Client: The target is a bacterial nuclear transport factor 2 family protein: MPDTTNTKSDLEILTQLNADFLASVQNGDVRRFEQILAEDFMASLPDFLLRDKKQFLDMMAAPRPFGELKADDVRIRLLGDFAIIHAHMTFRTADGVRRQGRYTDDWQRRDGKWLCVAANTFWEP

The starting nanobody, numbered sequentially like the target, is: QVQLVESGGGLVQAGGSLRLSCAASRRSSSLVLMAWFRQAPGKEREFVAKILTRTGDTTYGDSVKGRFTISRDKGKNTVYLQMDSLKPEDTAVYYCAASAWFFPDSGAPYFSYWGQGTQVTVSS

Predicted complex (target, then binder):
Amino acid sequence: MPDTTNTKSDLEILTQLNADFLASVQNGDVRRFEQILAEDFMASLPDFLLRDKKQFLDMMAAPRPFGELKADDVRIRLLGDFAIIHAHMTFRTADGVRRQGRYTDDWQRRDGKWLCVAANTFWEP
Amino acid sequence: QVQLVESGGGLVQAGGSLRLSCAASRRSSSLVLMAWFRQAPGKEREFVAKILTRTGDTTYGDSVKGRFTISRDKGKNTVYLQMDSLKPEDTAVYYCAASAWFFPDSGAPYFSYWGQGTQVTVSS
């Protein structure tokens, strides 16, 4: 008999991975990012730089000038071994101002694991 | 982590010029924002100038606009502050600062890395 009692759906897995991604951004959790980012991961951010995995991890290791990072309006689109997570986000910058943005993160199942292959994010200046 | 090292401070007479340099360490990532701040004794740290490393766009504090110029080596994490027409009120410790996070209206709390500072003294 298949062992389905211990298997999470792709949707459940990607929901948790989205939460881990946000927590890792908020806390600078480079170790978690090493586990969930593909080796060919790239990020497009509002600073006009395209970052590879190494460059993104260097950014995540730096102290961040914001807190209270949250996502809502989350939509996960399963496209076979590929998935897209769309979300709205809010955060508070070091000057106390609440800001918002949106992101689209691309995920691919590789050797039985979901890995993030791309992130596209923008936020209010 | 990134280390920032300032140089070029010293004593100069009013009306004179100095050029400050700030070099980021070999362990630096791509920094996106670099800036100069200054602090005189008993005062809060004051924004002087900032530069976006990708675009070269600059912003200046009102008290130094027209007299100071921030610049960078293209392709390097090194910035300069050319200070002309110096006044006794420019006397301060000058700090280099940098961030890996881009927020265009950044004040001091947005900067993650700070140098040790270099003293500039402008005599009457």

Consultant: Nothing here is measured in a lab; the structures are predicted, and each effect is judged from the computed interface.

Client: What does A to L at position 100 do?

Consultant: A100, in the binder's CDR3, rests against target M59. By the model, the mutant is about as likely to bind. Leucine also reaches target D58 and A62, but the extra contact brings no evident gain, so alanine stays.

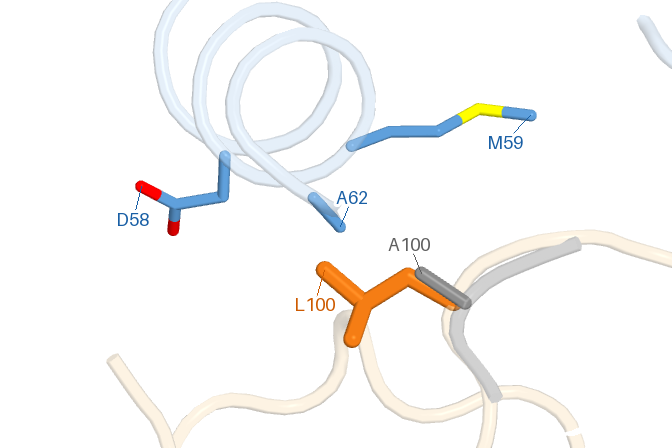
A to L at position 100 beside D58, M59 and A62, with the old side chain gray, the new one orange and target residues blue. These views use one predicted model apiece and draw its polar contacts as dashes; the text counts only contacts that most of the models share.

Client: And A to W at position 100?

Consultant: This replaces the same contact with M59. The mutant is far less likely to bind, and the model cannot place it with confidence. The site probably has room for leucine but not a bulky double ring.

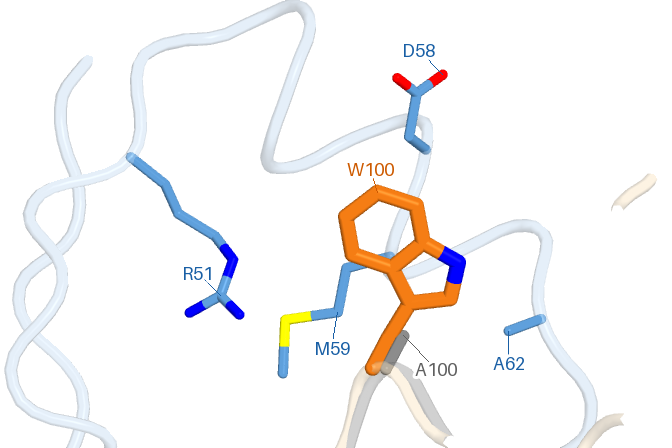
A to W at position 100, with target R51, D58, M59 and A62.

Client: What about Y to F at position 110?

Consultant: Y110, in CDR3, lies against target P65, T93 and D95, hydrogen bonding to the latter two. The model finds this mutant more likely to bind, making it the incumbent. Phenylalanine keeps those neighbors without the hydrogen bonds, suggesting that the ring matters and the hydroxyl is dispensable. Binder R27 also gains a salt bridge to target D58.

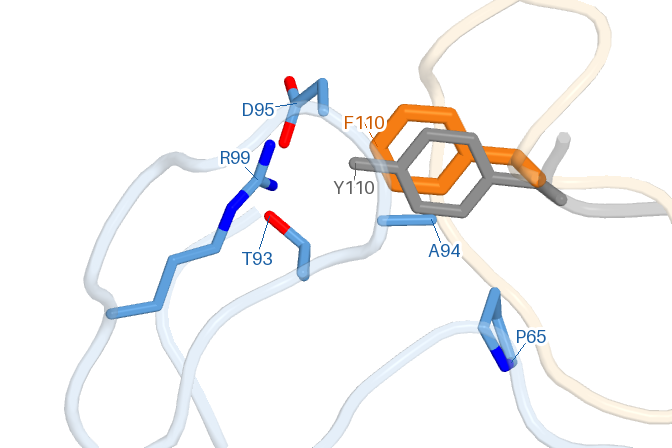
Y to F at position 110, with target P65, T93, D95 and R99.

Client: S to R at position 112?

Consultant: Binder S112 touches target P63 and hydrogen bonds to its backbone. Binding is less likely than for the incumbent, by the model. Arginine still touches P63, but the hydrogen bond goes, along with the binder's R27 bridge and A100 contact. A long cation may sit poorly near target R64.

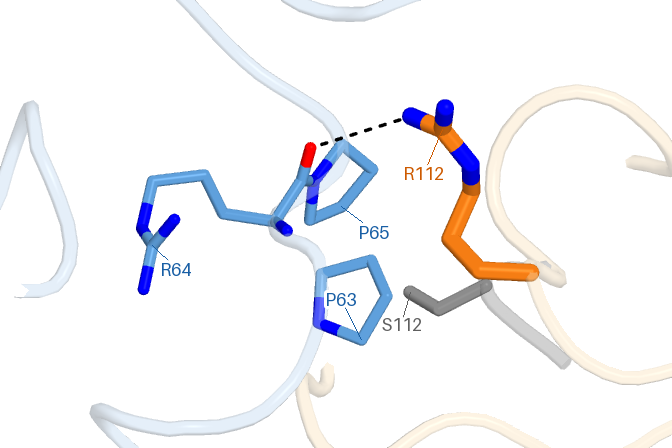
S to R at position 112, with target P63, R64 and P65.

Client: Y to K at position 113?

Consultant: This CDR3 tyrosine covers target A62 and P63. The model rates the mutant less likely to bind. Lysine makes no lasting contact, and the binder's S112 hydrogen bond and R27 bridge disappear. Those small nonpolar target residues probably suit a flat ring better than a flexible, charged chain.

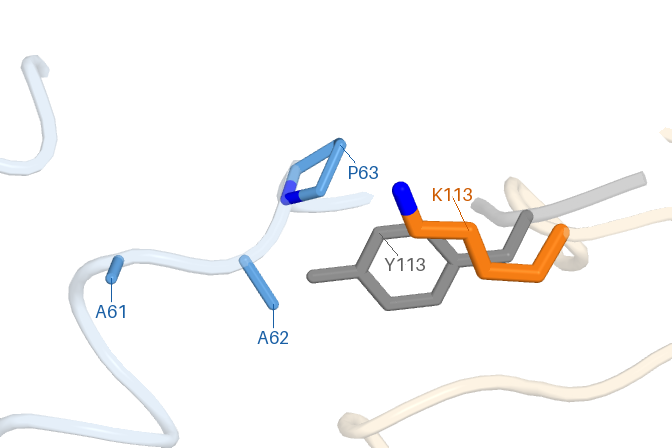
Y to K at position 113, with target A61, A62 and P63.

Client: How about F to V at position 103 with P to V at position 109?

Consultant: Both are in CDR3. F103 nestles among target P65, F66, F91, T93 and W123, while P109 touches A94. The predicted likelihood of binding is essentially unchanged, and the incumbent stays. V103 only grazes P65, but V109 adds D95, and binder P104 reaches T93 and R99. These gains may offset the lost ring, though the pair cannot be separated.

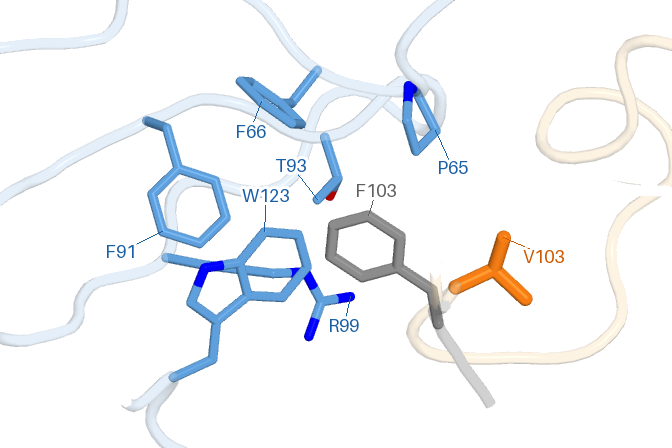
F to V at position 103, with target P65, F66, F91, T93 and W123.

Client: D to T at position 105 with P to Q at position 109?

Consultant: Binder D105 forms a salt bridge with target R99 but sits near the like-charged D95; P109 touches A94. By the model, binding is no more or less likely, so neither is kept. Threonine only brushes R99, and glutamine meets A94 and D95. Losing an attraction and a repulsion together may roughly cancel.

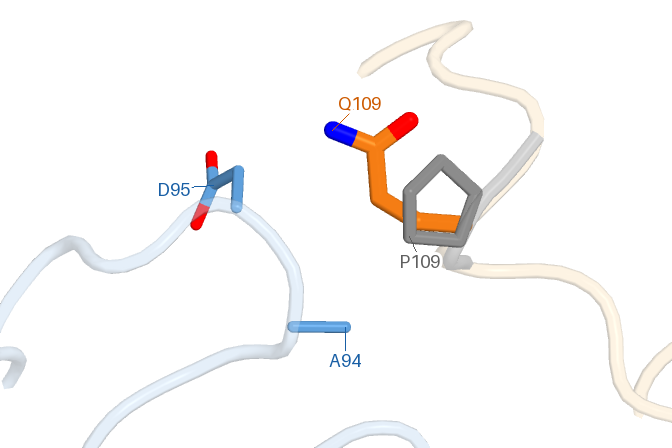
P to Q at position 109, with target A94 and D95.

Client: P to R at position 104?

Consultant: P104, in CDR3, touches the target's last residue, P125. This mutant is more likely to bind, by the model, and becomes the incumbent. Arginine keeps that contact. Elsewhere, binder S30 leaves D58 and gains a backbone hydrogen bond to target R51, while L52 and T55 of CDR2 meet target F48. Removing a rigid proline may let the binder settle differently; the local contact alone explains little.

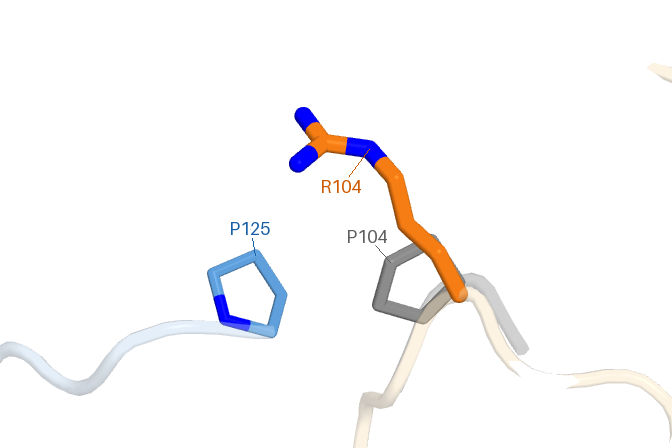
P to R at position 104, with target P125.

Client: R to K at position 27?

Consultant: R27, in CDR1, bridges to target D58. The model sees about the same likelihood of binding, and arginine stays. Lysine holds no stable contact, and binder S30 and L52 lose their new interactions. The salt bridge therefore seems inessential.

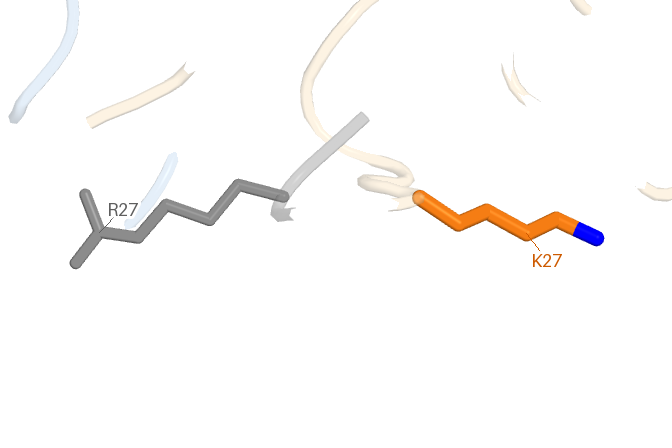
R to K at position 27, with the old binder laid onto the new pose and no target residue close enough to draw.

Client: P to E at position 109 with S to G at position 112?

Consultant: In the incumbent, P109 only skims target P65 and A94, and S112 hydrogen bonds to the P63 backbone. Together the substitutions make binding more likely, by the model, and both carry forward. Glutamate settles against A94, glycine hardly meets P63, and binder S30 regains target D58. Added loop flexibility may help, but neither substitution can be credited alone. Since this mutant also lacks the hydrogen bond, arginine's earlier trouble at 112 more likely reflects bulk or charge.

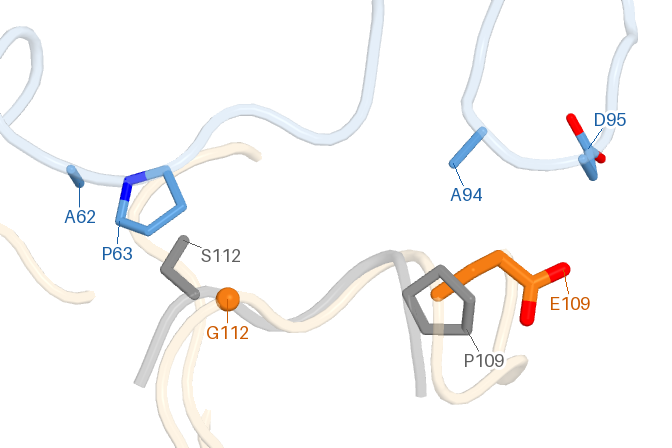
P to E at position 109 and S to G at position 112, with target A62, P63, A94 and D95.

Client: S to G at position 30 with R to K at position 54?

Consultant: S30, in CDR1, touches target D58 and M59 and makes its backbone hydrogen bond to R51. R54, in CDR2, leans on target L49. The mutant is predicted to be just about as likely to bind and is set aside. Glycine keeps only faint contacts, while lysine touches F48 and L49, and binder W101 adds target V25. The losses and gains may balance.

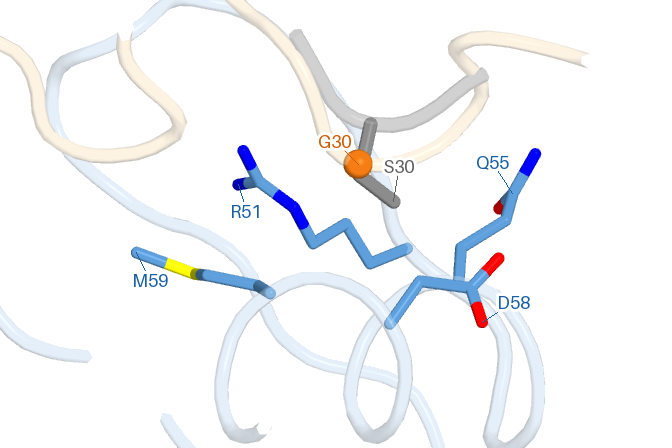
S to G at position 30, with target R51, Q55, D58 and M59.

Client: R to Y at position 27 with F to Y at position 103?

Consultant: Binder R27 now has no persistent partner, while F103 fills its mostly nonpolar pocket and also reaches target R99 and P125. By the model, this pair is less likely to bind. Y27 finds no partner either, and Y103 loses target F66. A hydroxyl may fit that pocket poorly, though position 27 could contribute.

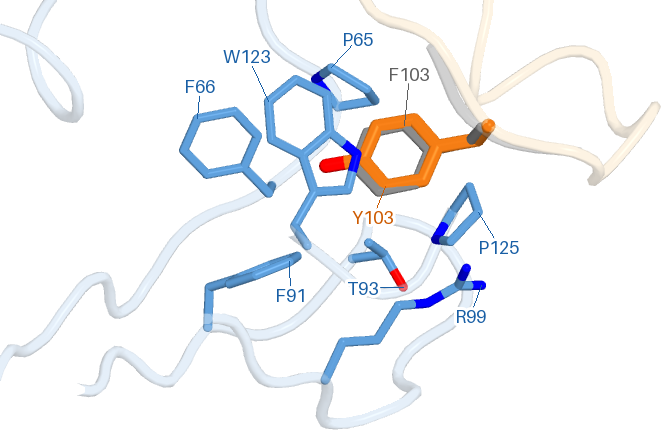
F to Y at position 103, with target P65, F66, F91, T93, R99, W123 and P125.

Client: F to Q at position 110?

Consultant: The binder's ring lies across target P65, T93 and D95. Binding becomes far less likely, by the model. Glutamine makes only glancing contact there, and binder E109 now sits against the like-charged D95. As tyrosine and phenylalanine both cover this patch, it appears to need a broad aromatic surface.

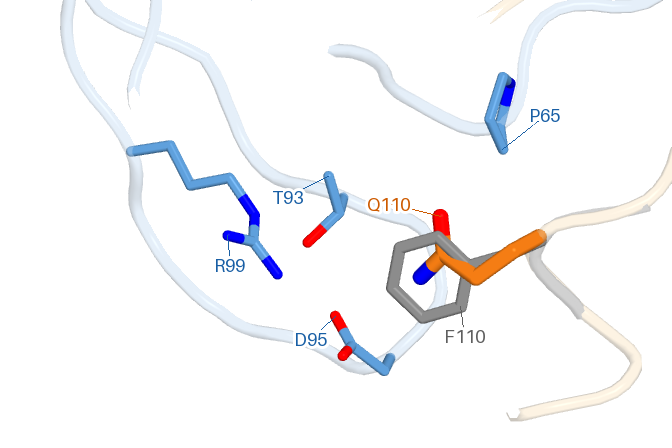
F to Q at position 110, with target P65, T93, D95 and R99.

Client: S to A at position 29?

Consultant: S29, in CDR1, lightly brushes target Q55 and D58. The model leaves the likelihood of binding about level, so serine stays. Alanine grazes L49 and Q55, and binder S30 loses target M59. The position seems peripheral.

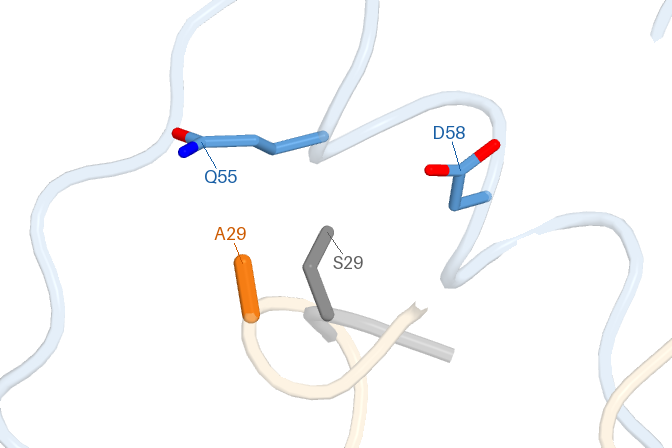
S to A at position 29, with target Q55 and D58.

Client: R to Y at position 54?

Consultant: Binder R54 rests on target L49. The mutant is as likely to bind as the incumbent, or nearly, by the model, and is not adopted. Tyrosine touches both F48 and L49, much as lysine does, suggesting that this patch accepts varied large side chains.

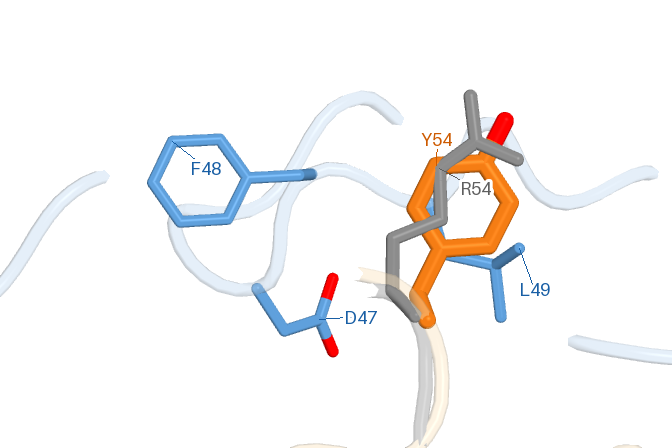
R to Y at position 54, with target D47, F48 and L49.

Client: Which design comes out best?

Consultant: The incumbent, carrying P to R at position 104, P to E at position 109, Y to F at position 110 and S to G at position 112. The model is confident in its interface and finds it far more likely to bind than the start: QVQLVESGGGLVQAGGSLRLSCAASRRSSSLVLMAWFRQAPGKEREFVAKILTRTGDTTYGDSVKGRFTISRDKGKNTVYLQMDSLKPEDTAVYYCAASAWFFRDSGAEFFGYWGQGTQVTVSS

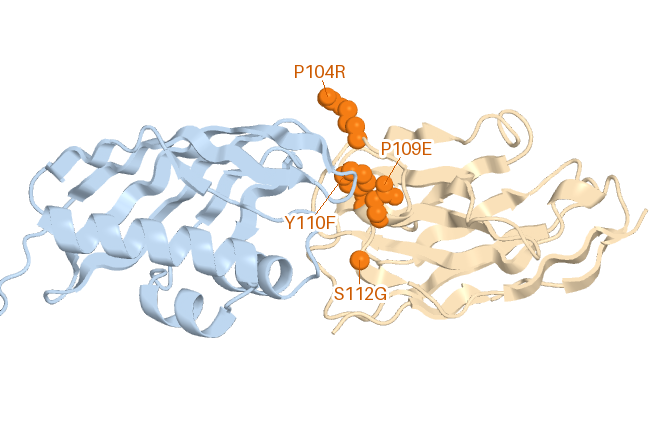
The final complex, with the target pale blue, the binder pale orange and the changed side chains as orange spheres.

Client: So what does this target want from a binder?

Consultant: The predictions favor an aromatic CDR3 around the target's loop from A62 to F66. Binder position 110 wants a ring, preferably phenylalanine, over P65 and T93, and Y113 suits A62 and P63. F103 fills the pocket by F91 and W123, although valine is tolerated alongside V109. W101 spans target M59 to F66 and F102 meets D47 and P125, but neither is varied, so their importance is inferred from contacts.

The model also favors arginine over proline at 104, and E109 paired with G112, while binder positions 29, 30 and 54 look tolerant. It disfavors tryptophan at 100, glutamine at 110, arginine at 112, lysine at 113, and tyrosines at 27 and 103 together. Overall, well-seated rings appear to count for more than any single hydrogen bond or salt bridge.